Side-chain swaps in a minibinder against immunity protein Imm1

The target was immunity protein Imm1 from Pseudonocardiaceae, possibly a single domain of it. Its site combined strands and loops, with acidic side chains lying among hydrophobic and aromatic ones.

Target sequence: MSFTAVWPINDPDDTEAADELTVESPDDVDALLSRLAEPGAGPAVIEHQERPLMDDTEGLLGEPGQTKIPDHDVAAAIHDGYGYLTYADPDHDYSTLAGEAASPEYRSDYVDYPAGAGVSVETLALALKDFLTTAQRPTCVEWQTA

Starting 85-residue minibinder: VLLAIFRLPAANYRRAVKKVMRSPEAAREFVAELIEALAGRPGTEEFREKLREALAGFDGDLAELRREIIHALRDHFREVRRRAR

All structures were computed, as was every verdict on whether a swap helped, hurt or left binding alone; nothing was measured. Each mutant was made from and compared with the best design so far, called the reference. Swaps always refer to the binder.

1. A11L, K19L, R74K and R83G together scored far below the starting reference. No reliable complex was predicted, so there were no new contacts to inspect. Binder Arg74 had paired with target Asp73 and lain against Tyr94, Tyr110 and Val111, while binder Arg83 had paired with target Glu58. Disturbing either may have mattered.

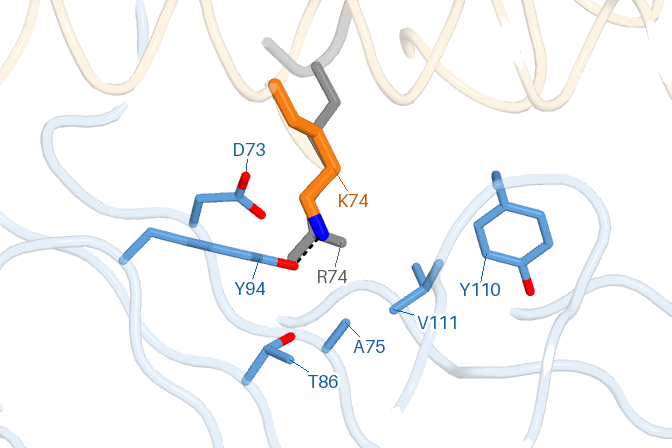
R74K, with the old side chain gray, the new one orange, and target residues including Asp73, Tyr94 and Tyr110 blue. In every panel, a dashed line is a polar contact in that particular model; the discussion ignores those that don't recur across predictions.

2. P9N with F77R scored below the reference. Binder Phe77 had rested against target Leu60, Leu61 and Ile69, whereas arginine only grazed Ile69 and Pro70. The new Asn9 hardly reached the target. A charged group probably suited the hydrophobic patch poorly, although losing the proline could also have contributed.

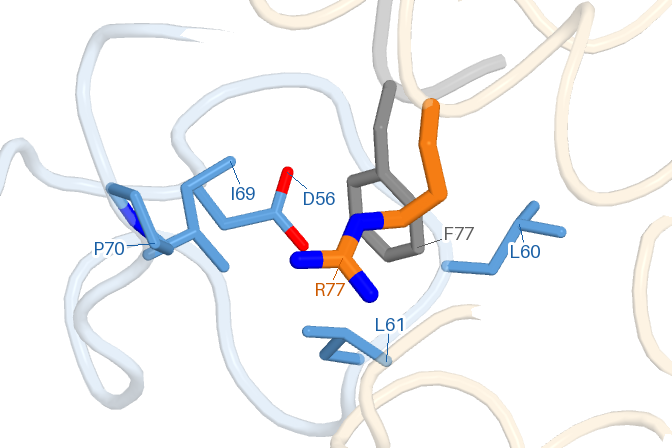
F77R beside target Leu60, Leu61 and Ile69.

3. Combining K19R and R74M put the mutant below the reference. Binder Arg19 gained a salt bridge to target Glu16, but Met74 gave up the bridge to target Asp73 and the hydrogen bonds to Tyr94 and the Tyr110 backbone. That loss plausibly outweighed the gain, since methionine offers length without charge.

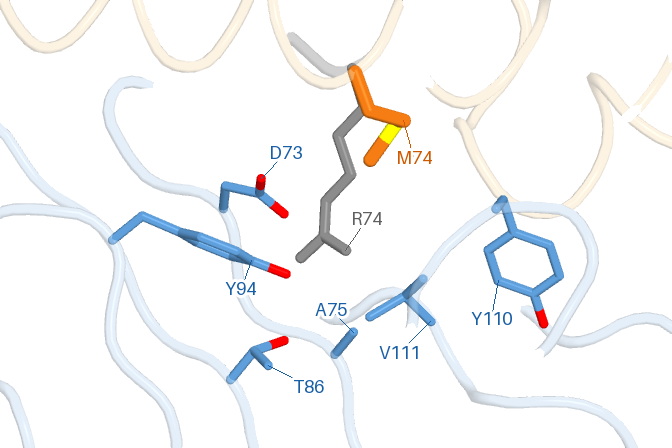
R74M among target Asp73, Tyr94, Tyr110 and Val111.

4. R14M, F47L, R67N and R78Y fell far below the reference, with no dependable placement on the target. Binder Arg14 and Arg67 had formed salt bridges to target Asp109 and Asp112, respectively. Removing positive charge opposite this acidic loop was a likely cost.

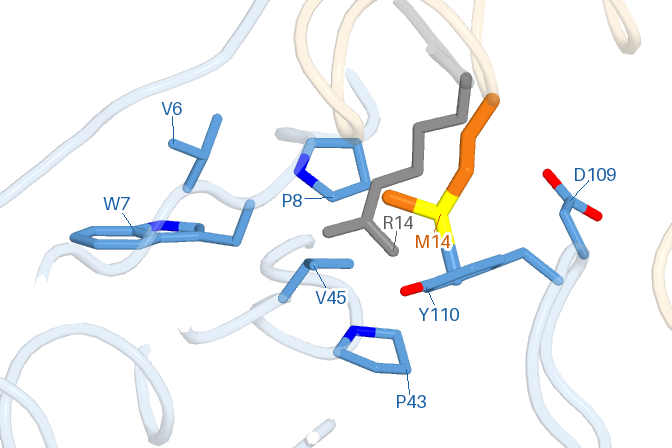
R14M near target Pro8, Pro43, Asp109 and Tyr110.

5. R81H alone scored far below the reference and left the binding mode uncertain. Binder Arg81 had lain along target Met54, Asp71 and His72, hydrogen bonding to the backbone of Pro70 and His72. Histidine, shorter and mostly neutral, presumably could not reproduce that arrangement.

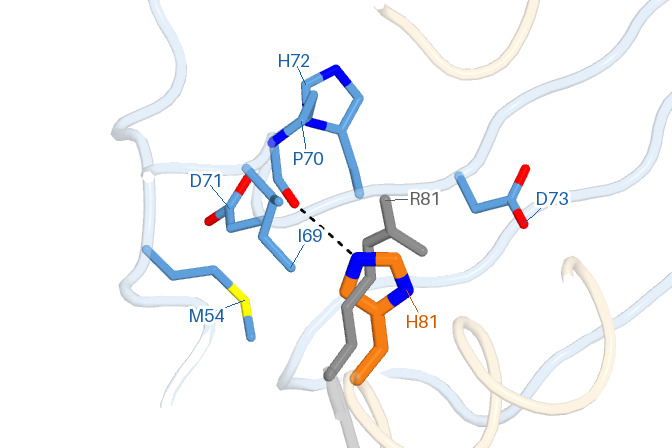
R81H with target Met54, Pro70, Asp71 and His72.

6. K19R with A84L scored far above the reference, and both were carried forward. Binder Ala84 had only brushed target Met54; leucine reached Asp56 and Leu60. Binder Arg19 again bridged to target Glu16, and binder Val80 gained contact with target Leu60 and Leu61. Better hydrophobic coverage and charge pairing may both have helped.

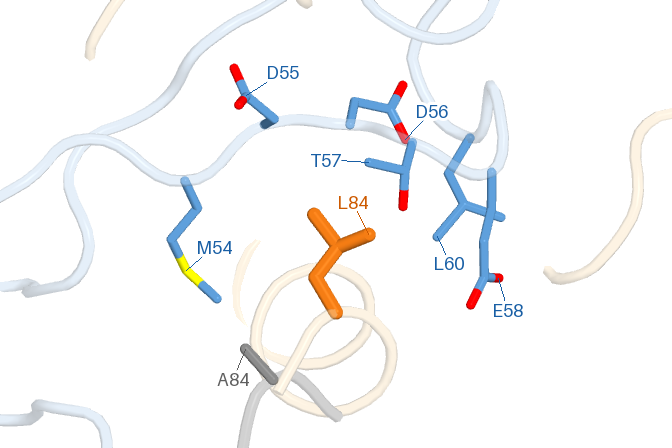
A84L beside target Met54, Asp56 and Leu60.

7. A11S, K18R, V20E and R41I came out above the reference, and this mutant replaced it. Binder Arg18 kept lysine's salt bridge to target Asp109, adding contact with Pro8 and a hydrogen bond to the Thr15 backbone. Binder Ile41 settled against target Leu60 and Gly62, which arginine had only skimmed. Binder Ser11 still touched target Val6, and position 20 remained without a steady partner. The credit could not be divided.

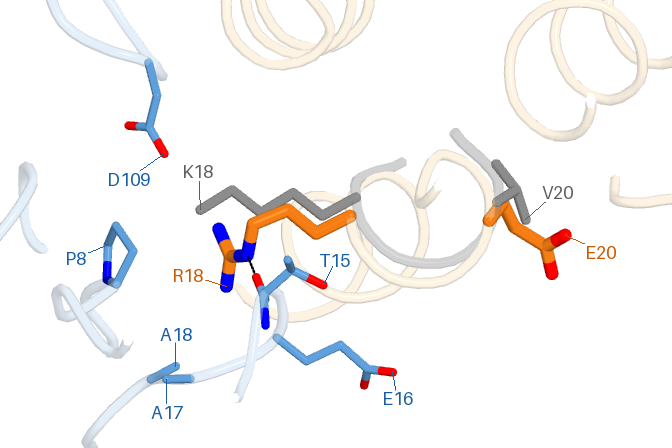
K18R and V20E, shown with target Pro8, Thr15, Glu16 and Asp109.

8. With R18Y and R19P, the design scored below the reference. Binder Tyr18 offered target Asp109 a hydrogen bond in place of a salt bridge, and binder Pro19 touched target Glu16 without pairing with its charge. Proline may also have strained the first helix.

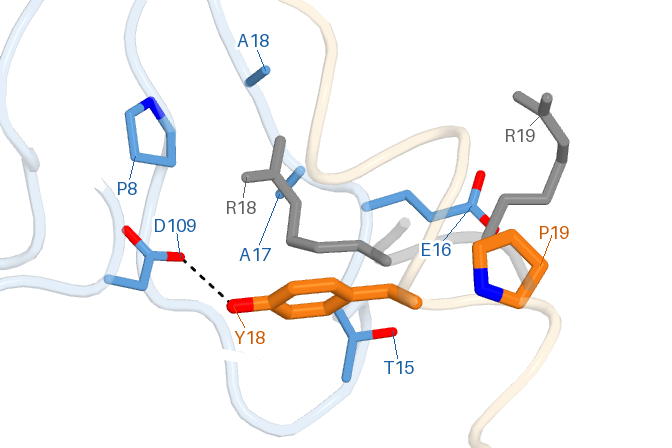
R18Y and R19P facing target Thr15, Glu16 and Asp109.

9. N12A scored above the reference and was kept. Neither side chain made steady contact with the target, so direct contacts did not explain the gain. Alanine favors helices and may have steadied the first one. Elsewhere, binder Tyr13 gained contact with target Tyr110, while binder Arg18 exchanged its bridge to target Asp109 for a hydrogen bond to the Glu16 backbone.

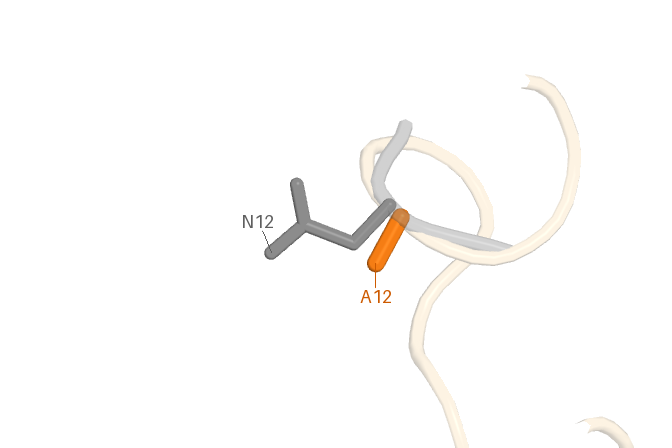
N12A, with no target residue close enough to draw.

10. F77R, this time alone, landed far below the reference. Phenylalanine had fitted against target Leu61 and Ile69, while arginine made only glancing contact. This isolated the swap from mutant 2 and suggested that the patch needed a broad nonpolar partner.

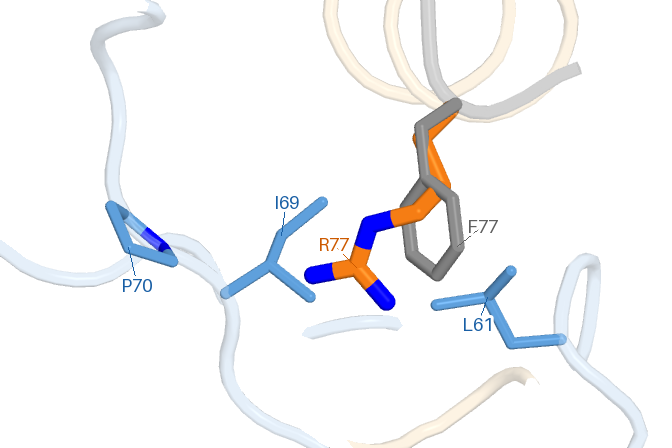
F77R next to target Leu61, Ile69 and Pro70.

11. The mutant carrying R7H, Y13S, R14F and R19G scored far below the reference. Binder Phe14 found target Val6 and Trp7 but lost arginine's links to Asp109 and the Pro43 backbone. Binder Ser13 no longer reached target Tyr110, and binder Gly19 lost the bridge to target Glu16. A new hydrogen bond from binder His7 to target Thr67 apparently did not compensate.

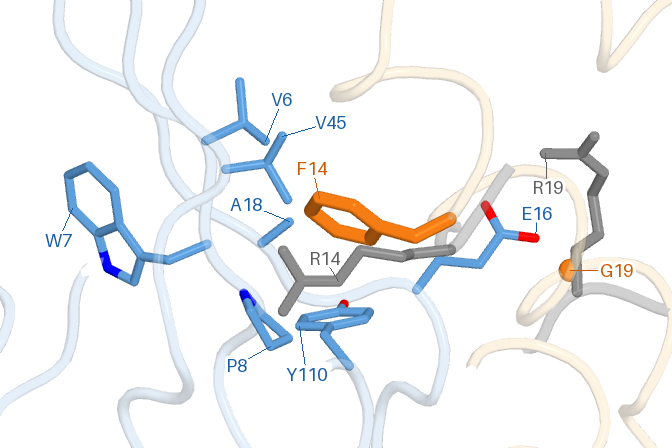
R14F and R19G with target Val6, Trp7, Pro8, Glu16 and Tyr110.

12. Y13W, H76Y, R78Y and R85L scored below the reference. Binder Tyr76 and Tyr78 added hydrogen bonds to the target's Leu60 backbone and Asp93, respectively, and binder Trp13 stayed against target Tyr110. Binder Leu85 reached target Met54 but lost a hydrogen bond to the Pro90 backbone. These mixed changes gave no clear explanation.

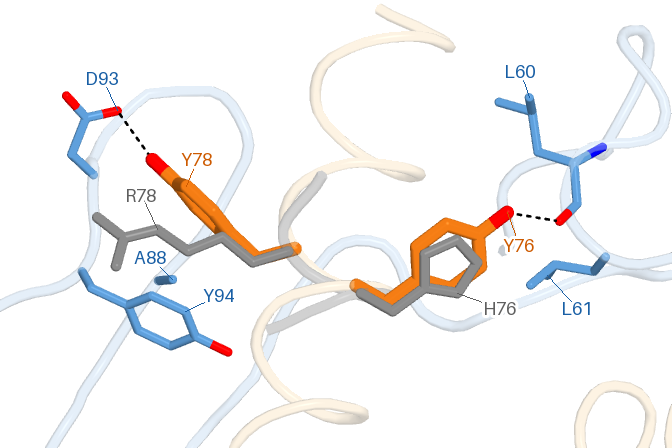
R78Y and H76Y near target Leu60, Leu61, Asp93 and Tyr94.

13. Pairing Y13N with R85L dropped the design far below the reference. Binder Asn13 lost the contact with target Tyr110, and binder Leu85 behaved as in mutant 12. Losing the aromatic ring may have explained the steeper fall, though those mutants differed elsewhere too.

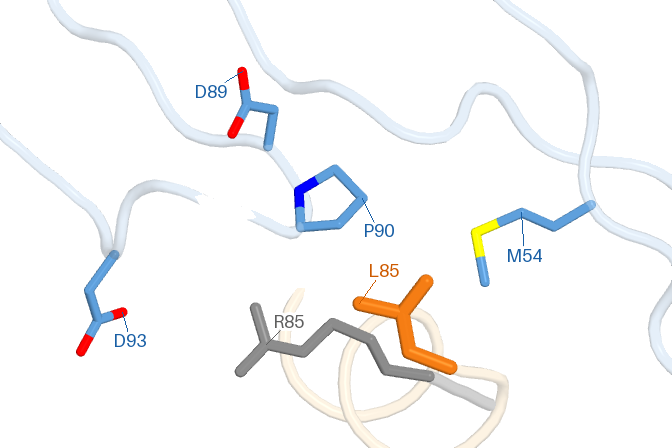
R85L beside target Met54 and Pro90.

14. S11L, I70R, R81H and L84K scored far below the reference, and no trustworthy complex emerged. R81H had already been costly alone. The set also put charges where binder Ile70 had met target Asp109 and Tyr110, and where binder Leu84 had covered target Met54 and Leu60.

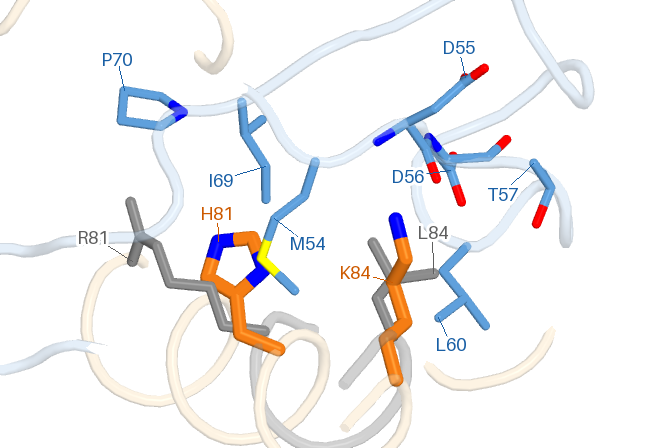
L84K and R81H laid onto the earlier design's pose, near target Met54, Asp56, Leu60 and Pro70.

15. Y13W, R18S, I41V and L84A ended up far below the reference. Binder Ser18 lost arginine's hydrogen bonds to the backbone of target Thr15, Glu16 and Ala17, and binder Ala84 retained only target Met54. Binder Trp13 and Val41 still touched the target, so the shortening at 18 and 84 seemed the likelier cause.

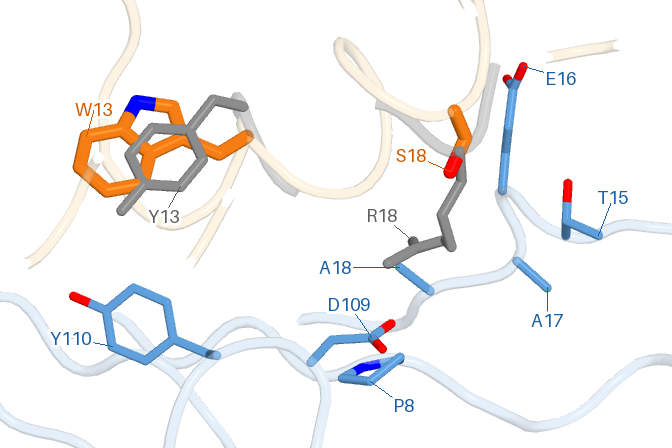
R18S and Y13W with target Thr15, Glu16, Ala17 and Tyr110.

16. Together, R7L, R14K, I70H and R81F scored far below the reference. The binder could not be placed with confidence. Phenylalanine's side chain could not supply the hydrogen bond from binder Arg81 to target Pro70, and lysine kept the charge of binder Arg14 without its flat, hydrogen-bonding guanidinium group. Either might have hurt.

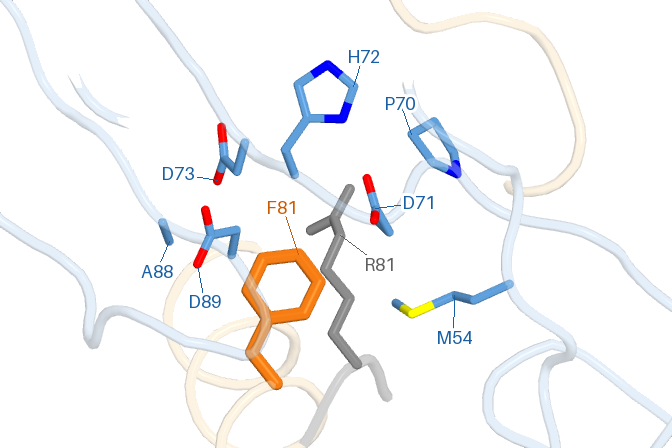
R81F among target Met54, Pro70 and His72.

17. R18F with R74K came in far below the reference. Binder Lys74 preserved the salt bridge to target Asp73 and contact with Tyr110, but lost Tyr94 and Val111. Binder Phe18 lay against target Asp109, giving up the backbone bonds around Glu16. Arginine's shape and hydrogen bonding therefore seemed to matter beyond its charge.

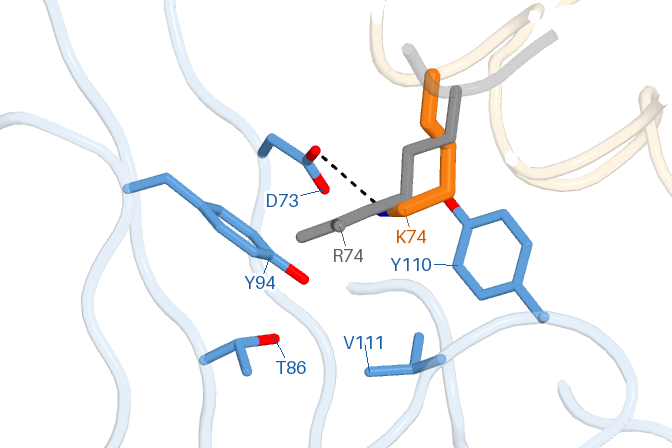
R74K beside target Asp73, Tyr94, Tyr110 and Val111.

18. R18Y, I41D, F77L and V80R scored far below the reference. Binder Tyr18 lost the same backbone bonds, Asp41 made only fleeting contact, and Leu77, although hydrophobic, had no steady partner. A new salt bridge from binder Arg80 to target Asp56 was evidently not enough to offset the other changes.

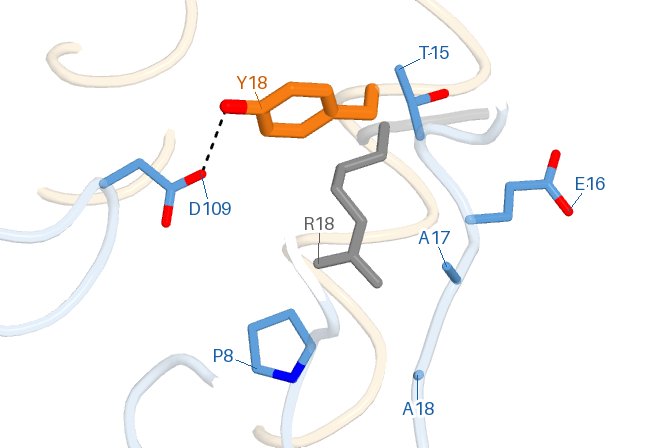
R18Y near target Thr15, Glu16 and Asp109.

The best design overall was mutant 9, carrying A11S, N12A, K18R, K19R, V20E, R41I and A84L. It scored far above the start, with a confidently predicted interface.

Final sequence: VLLAIFRLPASAYRRAVRREMRSPEAAREFVAELIEALAGIPGTEEFREKLREALAGFDGDLAELRREIIHALRDHFREVRRRLR

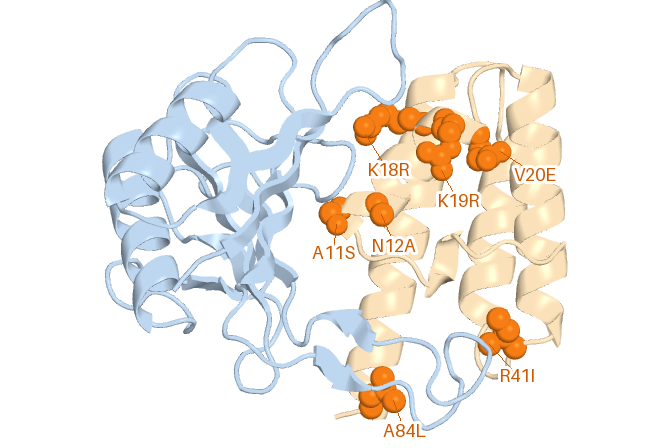
The whole final complex, with the target pale blue, the binder pale orange and side chains that differ from the start as orange spheres.

The predictions favored a binder that met this target's acidic residues and exposed backbone with arginines. Binder Arg81, against target Met54 and the Pro70 backbone, had support from a single swap. Combined swaps pointed to binder Arg14 at target Asp109 and Pro43, binder Arg18 and Arg19 at the target's Glu16 loop, and binder Arg74 between target Asp73 and the neighboring tyrosines.

They also favored nonpolar cover around target Met54, Leu60, Leu61 and Ile69. On the binder, that most clearly meant Phe77, with less direct support for Leu84, Val80 and Ile41. An aromatic ring at binder position 13, facing target Tyr110, and alanine at the noncontacting position 12 also looked worth keeping.

The clearest swaps to avoid for predicted binding were arginine at 77 and histidine at 81. Mutants that replaced the arginines at 14, 18, 19 or 74 also consistently scored lower, even when lysine preserved the charge or an aromatic ring found new contacts.